# Mutating a minibinder against a peptidase M15C domain

The target is Peptidase M15C domain-containing protein.

Target sequence: MINSRNISDLHIKVQPLCEKFLDECKKSGIDILITSTYRDIEIQNALYAQGRTTPGHIVTNARGGQSFHQYHVAFDTVPVICGKPVWDDMQVWLSIGHIGKSCGLEWAGDWKSFPEKPHFQFTGGLSLRDFQAGKTLPE

Starting binder sequence: QQSASGLTPAEQERNRRLLRLYDARFKRQERRYNKYEARAMAGDEEGAQIARNINFILEQIAILMIEVRAAQ

The predicted pose of the binder on its target:
Amino acid sequence: MINSRNISDLHIKVQPLCEKFLDECKKSGIDILITSTYRDIEIQNALYAQGRTTPGHIVTNARGGQSFHQYHVAFDTVPVICGKPVWDDMQVWLSIGHIGKSCGLEWAGDWKSFPEKPHFQFTGGLSLRDFQAGKTLPE
Amino acid sequence: QQSASGLTPAEQERNRRLLRLYDARFKRQERRYNKYEARAMAGDEEGAQIARNINFILEQIAILMIEVRAAQ
Repeated sequence: MINSRNISDLHIKVQPLCEKFLDECKKSGIDILITSTYRDIEIQNALYAQGRTTPGHIVTNARGGQSFHQYHVAFDTVPVICGKPVWDDMQVWLSIGHIGKSCGLEWAGDWKSFPEKPHFQFTGGLSLRDFQAGKTLPE
Repeated sequence: QQSASGLTPAEQERNRRLLRLYDARFKRQERRYNKYEARAMAGDEEGAQIARNINFILEQIAILMIEVRAAQ
């Protein structure tokens, strides 16, 4: 089971977007802690099982194969200001969301049904179904 | 008895302490989630946004707990 936190586990086209995002956030006084990059099918299935076939709170509706993290195109964040994680400051989340979009990233904070403010990705216009079918970002 | 994971007894004890810590943090955030979800169901949009953020904290703790259990 793998949950990576390394930028090097992102697709080669996504890595420079993530690095630019981190740099631009830092210029604005916001450090970013990367909490996930690549997640394998096994850890995603274990997360999905929680609150369903294993005890606990339901935390995701994505099974293995249904997460953009499995295809190396997504990463999760938490903003850090003055050495402290800032989970509940909506202005900070809006700020890093805007910065990420200006860097060419897609920000899941804009999703209508299930917004995910920590989640950024770059799909190059491919759908989740395209990735499941084995398509990859062009090099 | 040495586990199948190959962890030393000291490493196993550290992992048990980590799981207890993560479980306590998970339960604390779960109580916060329930509070704000109830406010969201009553029409509080700010409460809904806070609940969504807490769910993501719960996901991060769940990942940490899964990683510790897989190493045992």

All structures and binding outcomes described here are computed predictions, not measurements.

1. What happens when the binder takes glutamine 49 to phenylalanine, phenylalanine 56 to leucine and isoleucine 66 to asparagine? On the target, the glutamine grazes Met90, the phenylalanine rests against Asp76, Trp87 and Pro118, and the isoleucine meets Ile43, Ala46 and Leu47. Predicted affinity falls sharply. Phe49 gains the target's Asp88, but Leu56 loses Asp76, and Asn66 trades Ala46 and Leu47 for Met1. A hydrogen bond and a salt bridge vanish elsewhere, and no single mutation can be blamed.

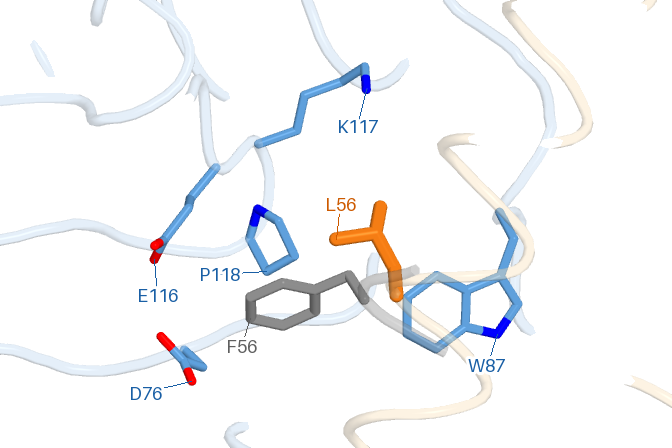
Phenylalanine 56 (gray) to leucine (orange), with target residues including Asp76, Trp87 and Pro118 in blue. These views use one predicted model apiece and draw its polar contacts as dashes; the text counts only contacts that most of the models share.

2. The binder's Glu59 forms a salt bridge with the target's Arg39, touches Leu47 and Val59, and lies near the like-charged Asp76, so what does glutamate 59 to lysine do? Predicted affinity decreases steeply. The candidate cannot be placed reliably on the target, though repulsion from Arg39 is a plausible cause.

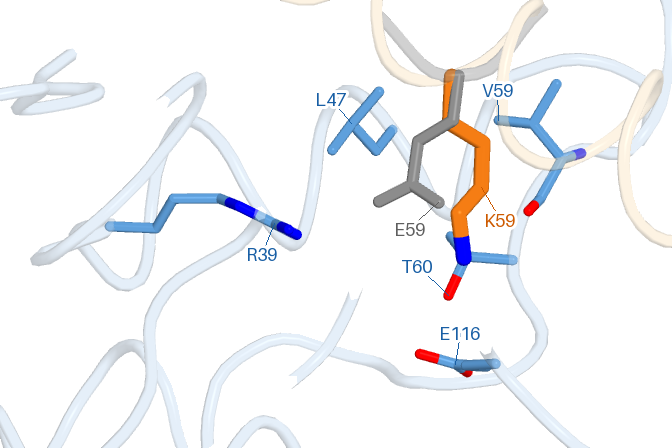
Glutamate 59 to lysine, overlaid on the earlier pose near the target's Arg39, Leu47 and Val59.

3. How does isoleucine 66 to glutamate fare against the target helix bearing Ile43, Ala46 and Leu47? Predicted affinity falls. The glutamate keeps Ile43 and Ala46 but loses Leu47, and a charge probably suits this nonpolar patch poorly.

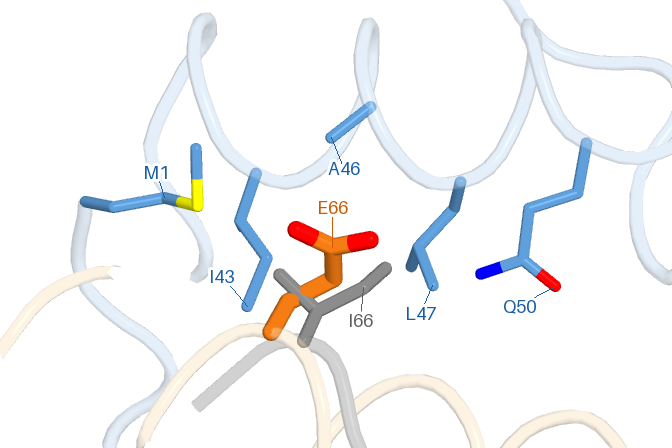
Isoleucine 66 to glutamate, beside the target's Ile43, Ala46 and Leu47.

4. What about asparagine 53 to isoleucine, in the binder's second helix, where the asparagine hydrogen-bonds to the backbone of the target's Trp87? Predicted affinity rises, and this candidate becomes the running best. Ile53 nestles against the target's Trp87, Trp93 and Lys117, and covering the tryptophan rings likely outweighs the lost bond.

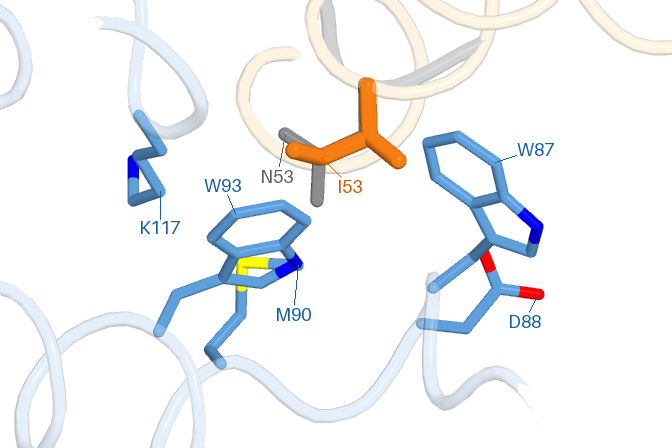
Asparagine 53 to isoleucine, among the target's Trp87, Trp93 and Lys117.

5. What follows from phenylalanine 56 to valine, replacing the ring that meets the target's Asp76, Trp87 and Pro118? Predicted affinity falls far below that of the running best. Valine reaches only Pro118, which suggests it is too short to fill the site.

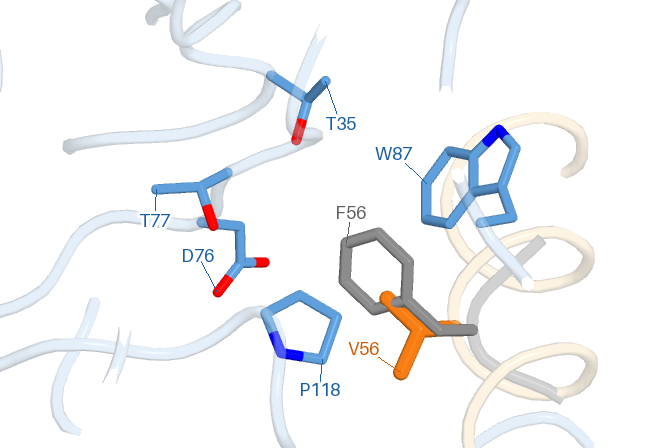
Phenylalanine 56 to valine, with the target's Asp76, Trp87 and Pro118.

6. How does glutamate 59 to tryptophan compare, given the glutamate's salt bridge to the target's Arg39 and its contact with Leu47 and Val59? Predicted affinity decreases. Tryptophan touches those same target residues plus Thr60, but forms no salt bridge, and its rigid bulk may fit too awkwardly to compensate.

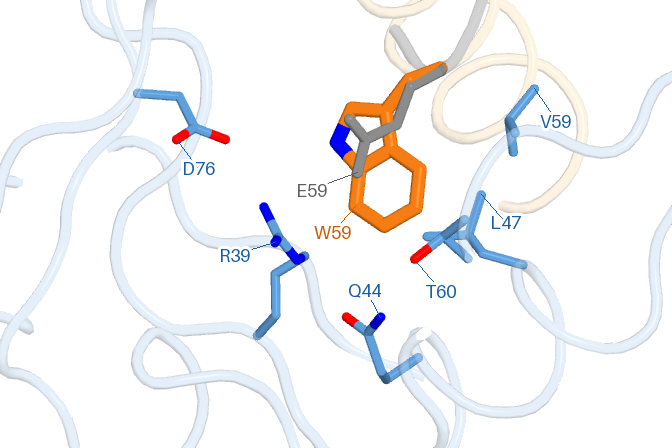
Glutamate 59 to tryptophan, near the target's Arg39, Leu47, Val59 and Thr60.

7. With the binder's Gln49 now resting on the target's Met90, what does glutamine 49 to glycine do? Predicted affinity holds about level, and the running best stays. Glycine makes no lasting contact, so the touch on Met90 seems to contribute little.

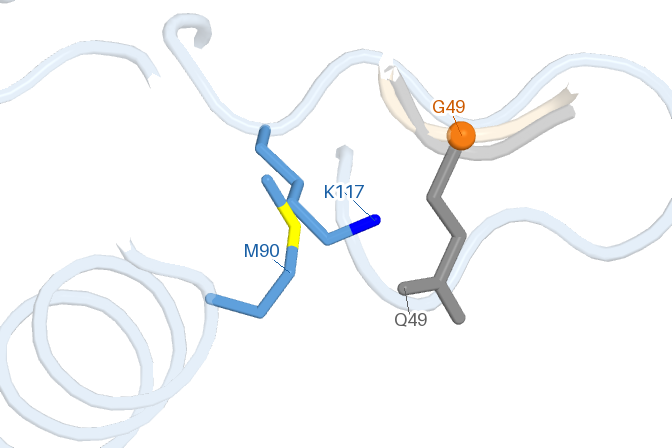
Glutamine 49 to glycine, near the target's Met90 and Lys117.

8. What comes of combining arginine 32 to valine, leucine 58 to isoleucine and isoleucine 63 to methionine? On the target, the arginine pairs with Asp88, the leucine meets His57, and the isoleucine touches Asn3 and Leu47. The result is a large decrease in predicted affinity. Val32 leaves the interface, Ile58 shifts to the target's Val59, and Met63 adds Arg39 and Ile43. The broken salt bridge is a suspect, but its effect is not isolated.

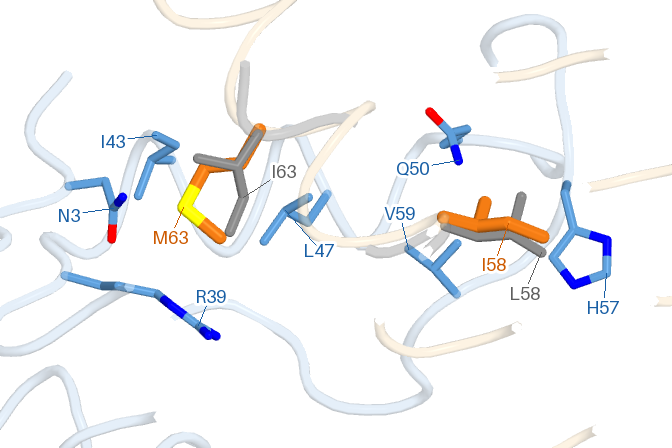
Isoleucine 63 to methionine and leucine 58 to isoleucine, with the target's Asn3, Leu47, His57 and Val59.

9. What if arginine 32 to alanine accompanies glutamine 49 to methionine and leucine 64 to aspartate? The old residues respectively pair with the target's Asp88, rest on Met90 and brush Arg5. Predicted affinity falls steeply. Met49 adds the target's Lys117 and Asp64 forms a salt bridge with Arg5, but the Asp88 bridge disappears and the binder's Phe56 loses Trp87. This again hints that Arg32 matters, without proving it.

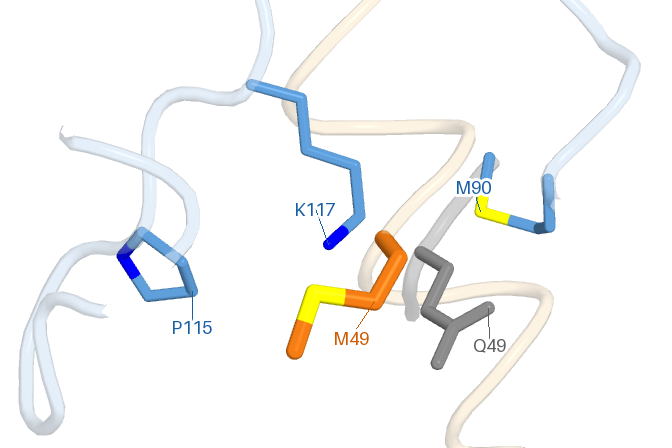
Glutamine 49 to methionine, beside the target's Met90, Pro115 and Lys117.

10. How does the site formed by the target's Asp76, Trp87 and Pro118 respond to phenylalanine 56 to histidine? Predicted affinity increases, and His56 joins Ile53 in the running best. Histidine keeps the same neighbors, while the binder's Glu30 gains a hydrogen bond to the target's His57. A flat but polar ring probably fills the space while suiting the charged Asp76 better.

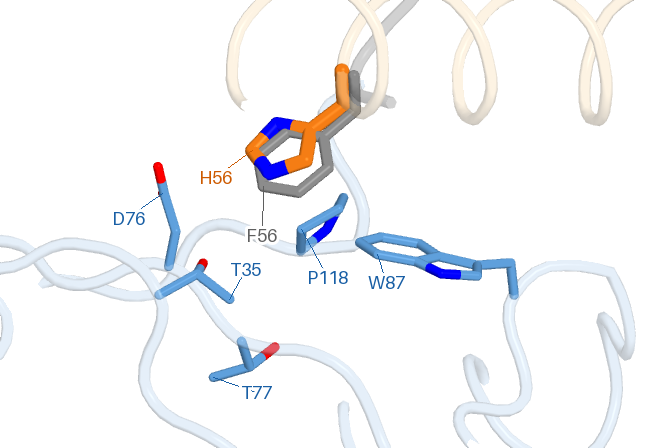
Phenylalanine 56 to histidine, among the target's Asp76, Trp87 and Pro118.

11. What do alanine 42 to arginine, glutamine 49 to asparagine and glutamine 60 to glutamate do together? Ala42 has no stable partner, Gln49 meets the target's Met90, and Gln60 skims Thr35, Ser36, Arg39 and Asp76. Predicted affinity is essentially unchanged, and the mutations are not kept. Arg42 stays free, while Asn49 and Glu60 hydrogen-bond to the target's Lys117 and Thr35, respectively. Such bonds may merely replace those made with water.

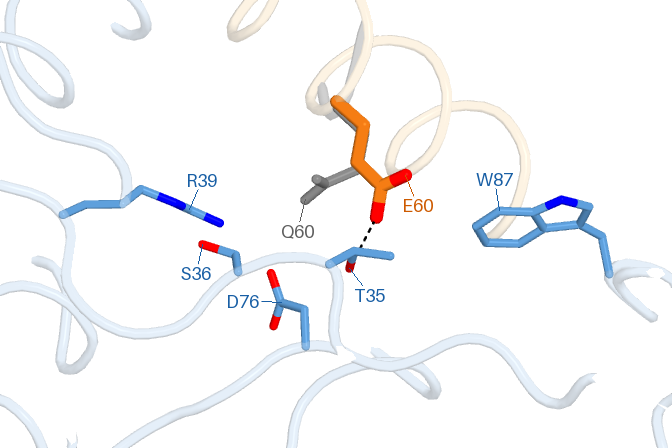
Glutamine 60 to glutamate, near the target's Thr35, Ser36, Arg39 and Asp76.

12. Where do arginine 52 to leucine, histidine 56 to aspartate and isoleucine 63 to glutamine lead? On the target, the arginine lies on Pro115, the histidine on Asp76, Trp87 and Pro118, and the isoleucine on Asn3 and Leu47. Predicted affinity decreases greatly. Leu52 keeps Pro115, and Gln63 hydrogen-bonds to Asn3. Asp56 bonds to the target's Lys117 backbone but leaves Asp76 and Trp87. Swapping a ring for an acid near Asp76 may be costly, though the other mutations could contribute.

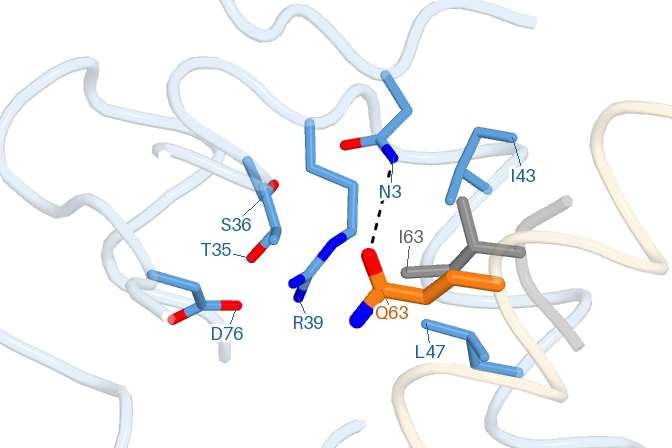
Isoleucine 63 to glutamine, with the target's Asn3, Arg39 and Leu47.

13. How does a candidate with glutamate 30 to serine, glutamine 49 to leucine and histidine 56 to isoleucine fare? Glu30 hydrogen-bonds to the target's His57, Gln49 touches Met90, and His56 meets Asp76, Trp87 and Pro118. Predicted affinity falls a long way. Ser30 hardly reaches His57, Leu49 moves to the target's Lys117, and Ile56 exchanges Asp76 and Trp87 for Glu116. The causes are entangled, but the result fits a preference for a ring at position 56.

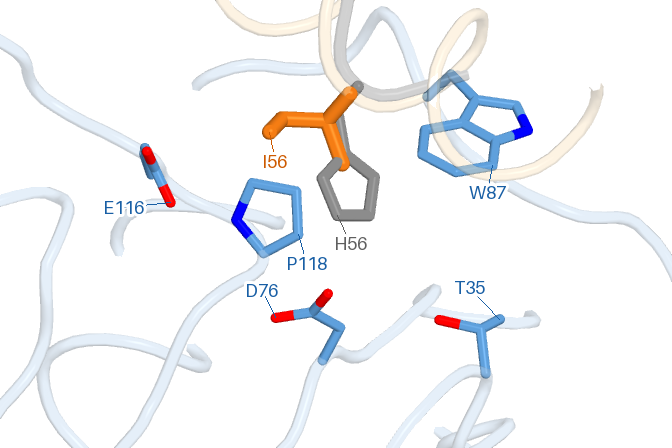
Histidine 56 to isoleucine, near the target's Asp76, Trp87, Glu116 and Pro118.

14. The binder's Asn55 hydrogen-bonds to the backbone of the target's Val59, so what does asparagine 55 to arginine bring? Predicted affinity decreases sharply. No dependable binding arrangement emerges, so contacts cannot explain it, but arginine may be too long for this spot.

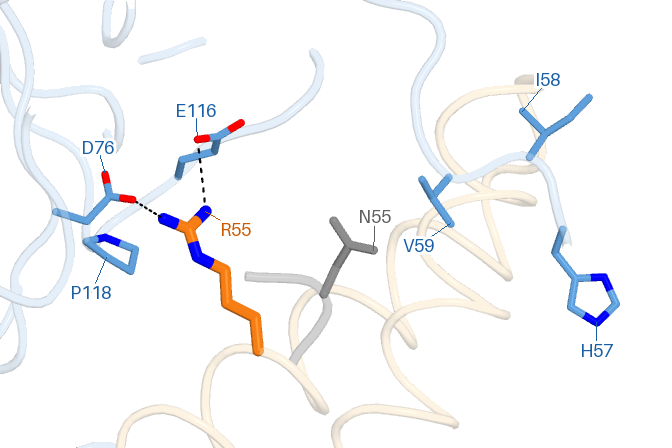
Asparagine 55 to arginine, with the target's His57, Ile58 and Val59.

15. What results from glutamine 2 to arginine, glutamine 49 to asparagine and glutamate 59 to methionine? Gln2, in a loop, has no regular partner, and Gln49 touches the target's Met90. Glu59 pairs with the target's Arg39, meets Leu47 and Val59, and sits near Asp76. Predicted affinity rises, and all three mutations enter the running best. Arg2 remains free, Asn49 keeps Met90, and Met59 keeps Leu47 and Val59 without the salt bridge. Methionine may relieve repulsion from Asp76 while avoiding lysine's charge and tryptophan's bulk, although it is not tested alone.

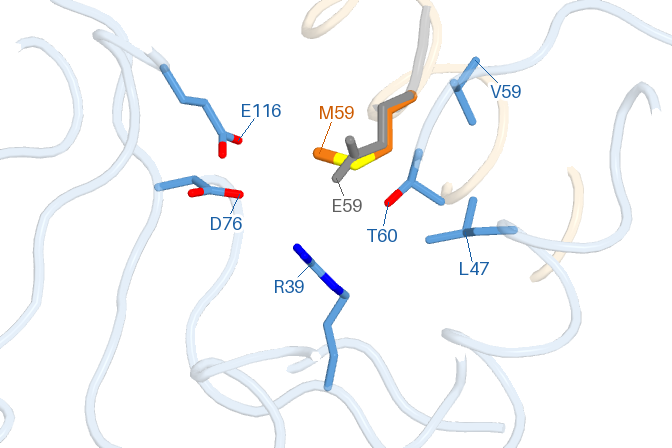
Glutamate 59 to methionine, among the target's Arg39, Leu47, Val59 and Asp76.

16. With the binder's Gln60 now hydrogen-bonded to the target's Asp76, what does glutamine 60 to asparagine change? Predicted affinity stays about the same, and the running best stands. The shorter amide only brushes the target's Thr35 and Trp87, and the binder's His56 loses Trp87. These losses do not explain the level outcome.

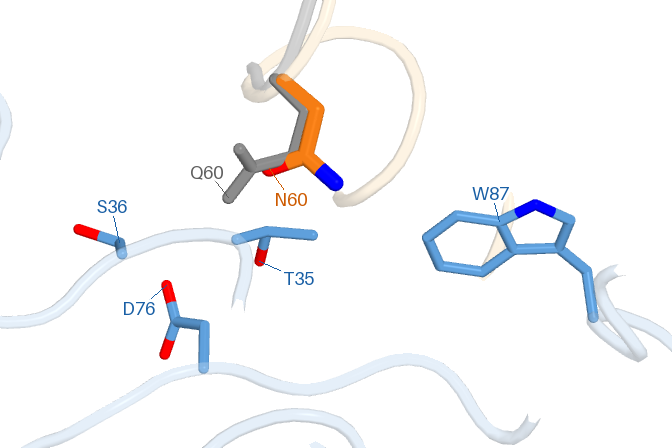
Glutamine 60 to asparagine, near the target's Thr35, Asp76 and Trp87.

The overall best is candidate 15, with predicted affinity far above the start and a confidently modelled interface. It carries glutamine 2 to arginine, glutamine 49 to asparagine, asparagine 53 to isoleucine, phenylalanine 56 to histidine and glutamate 59 to methionine.

Final binder sequence: QRSASGLTPAEQERNRRLLRLYDARFKRQERRYNKYEARAMAGDEEGANIARIINHILMQIAILMIEVRAAQ

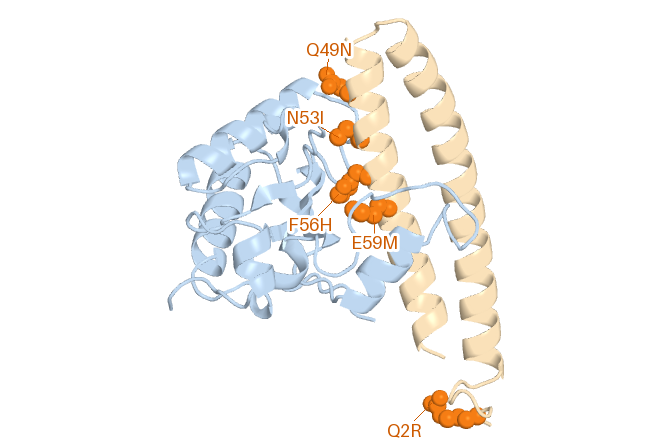
The final complex, with the target pale blue, the binder pale orange and the mutated side chains as orange spheres.

The predictions favor a binder whose second helix carries most of the interface. The clearest preferences are a nonpolar side chain at 53, against the target's Trp87 and Trp93, and a ring at 56, with histidine ahead of phenylalanine beside Asp76. They also favor keeping the binder's Asn55 for its hydrogen bond to the target backbone, and Ile66 for the target's nonpolar helix. With less certainty, because the mutations come in groups, they support a flexible, uncharged side chain at 59, isoleucine at 63, and Arg32 on the first helix opposite the target's Asp88. Binder positions 49 and 60 appear more tolerant. The choices to avoid are a small or ringless residue at 56, arginine at 55, lysine or tryptophan at 59, and an acid at 66.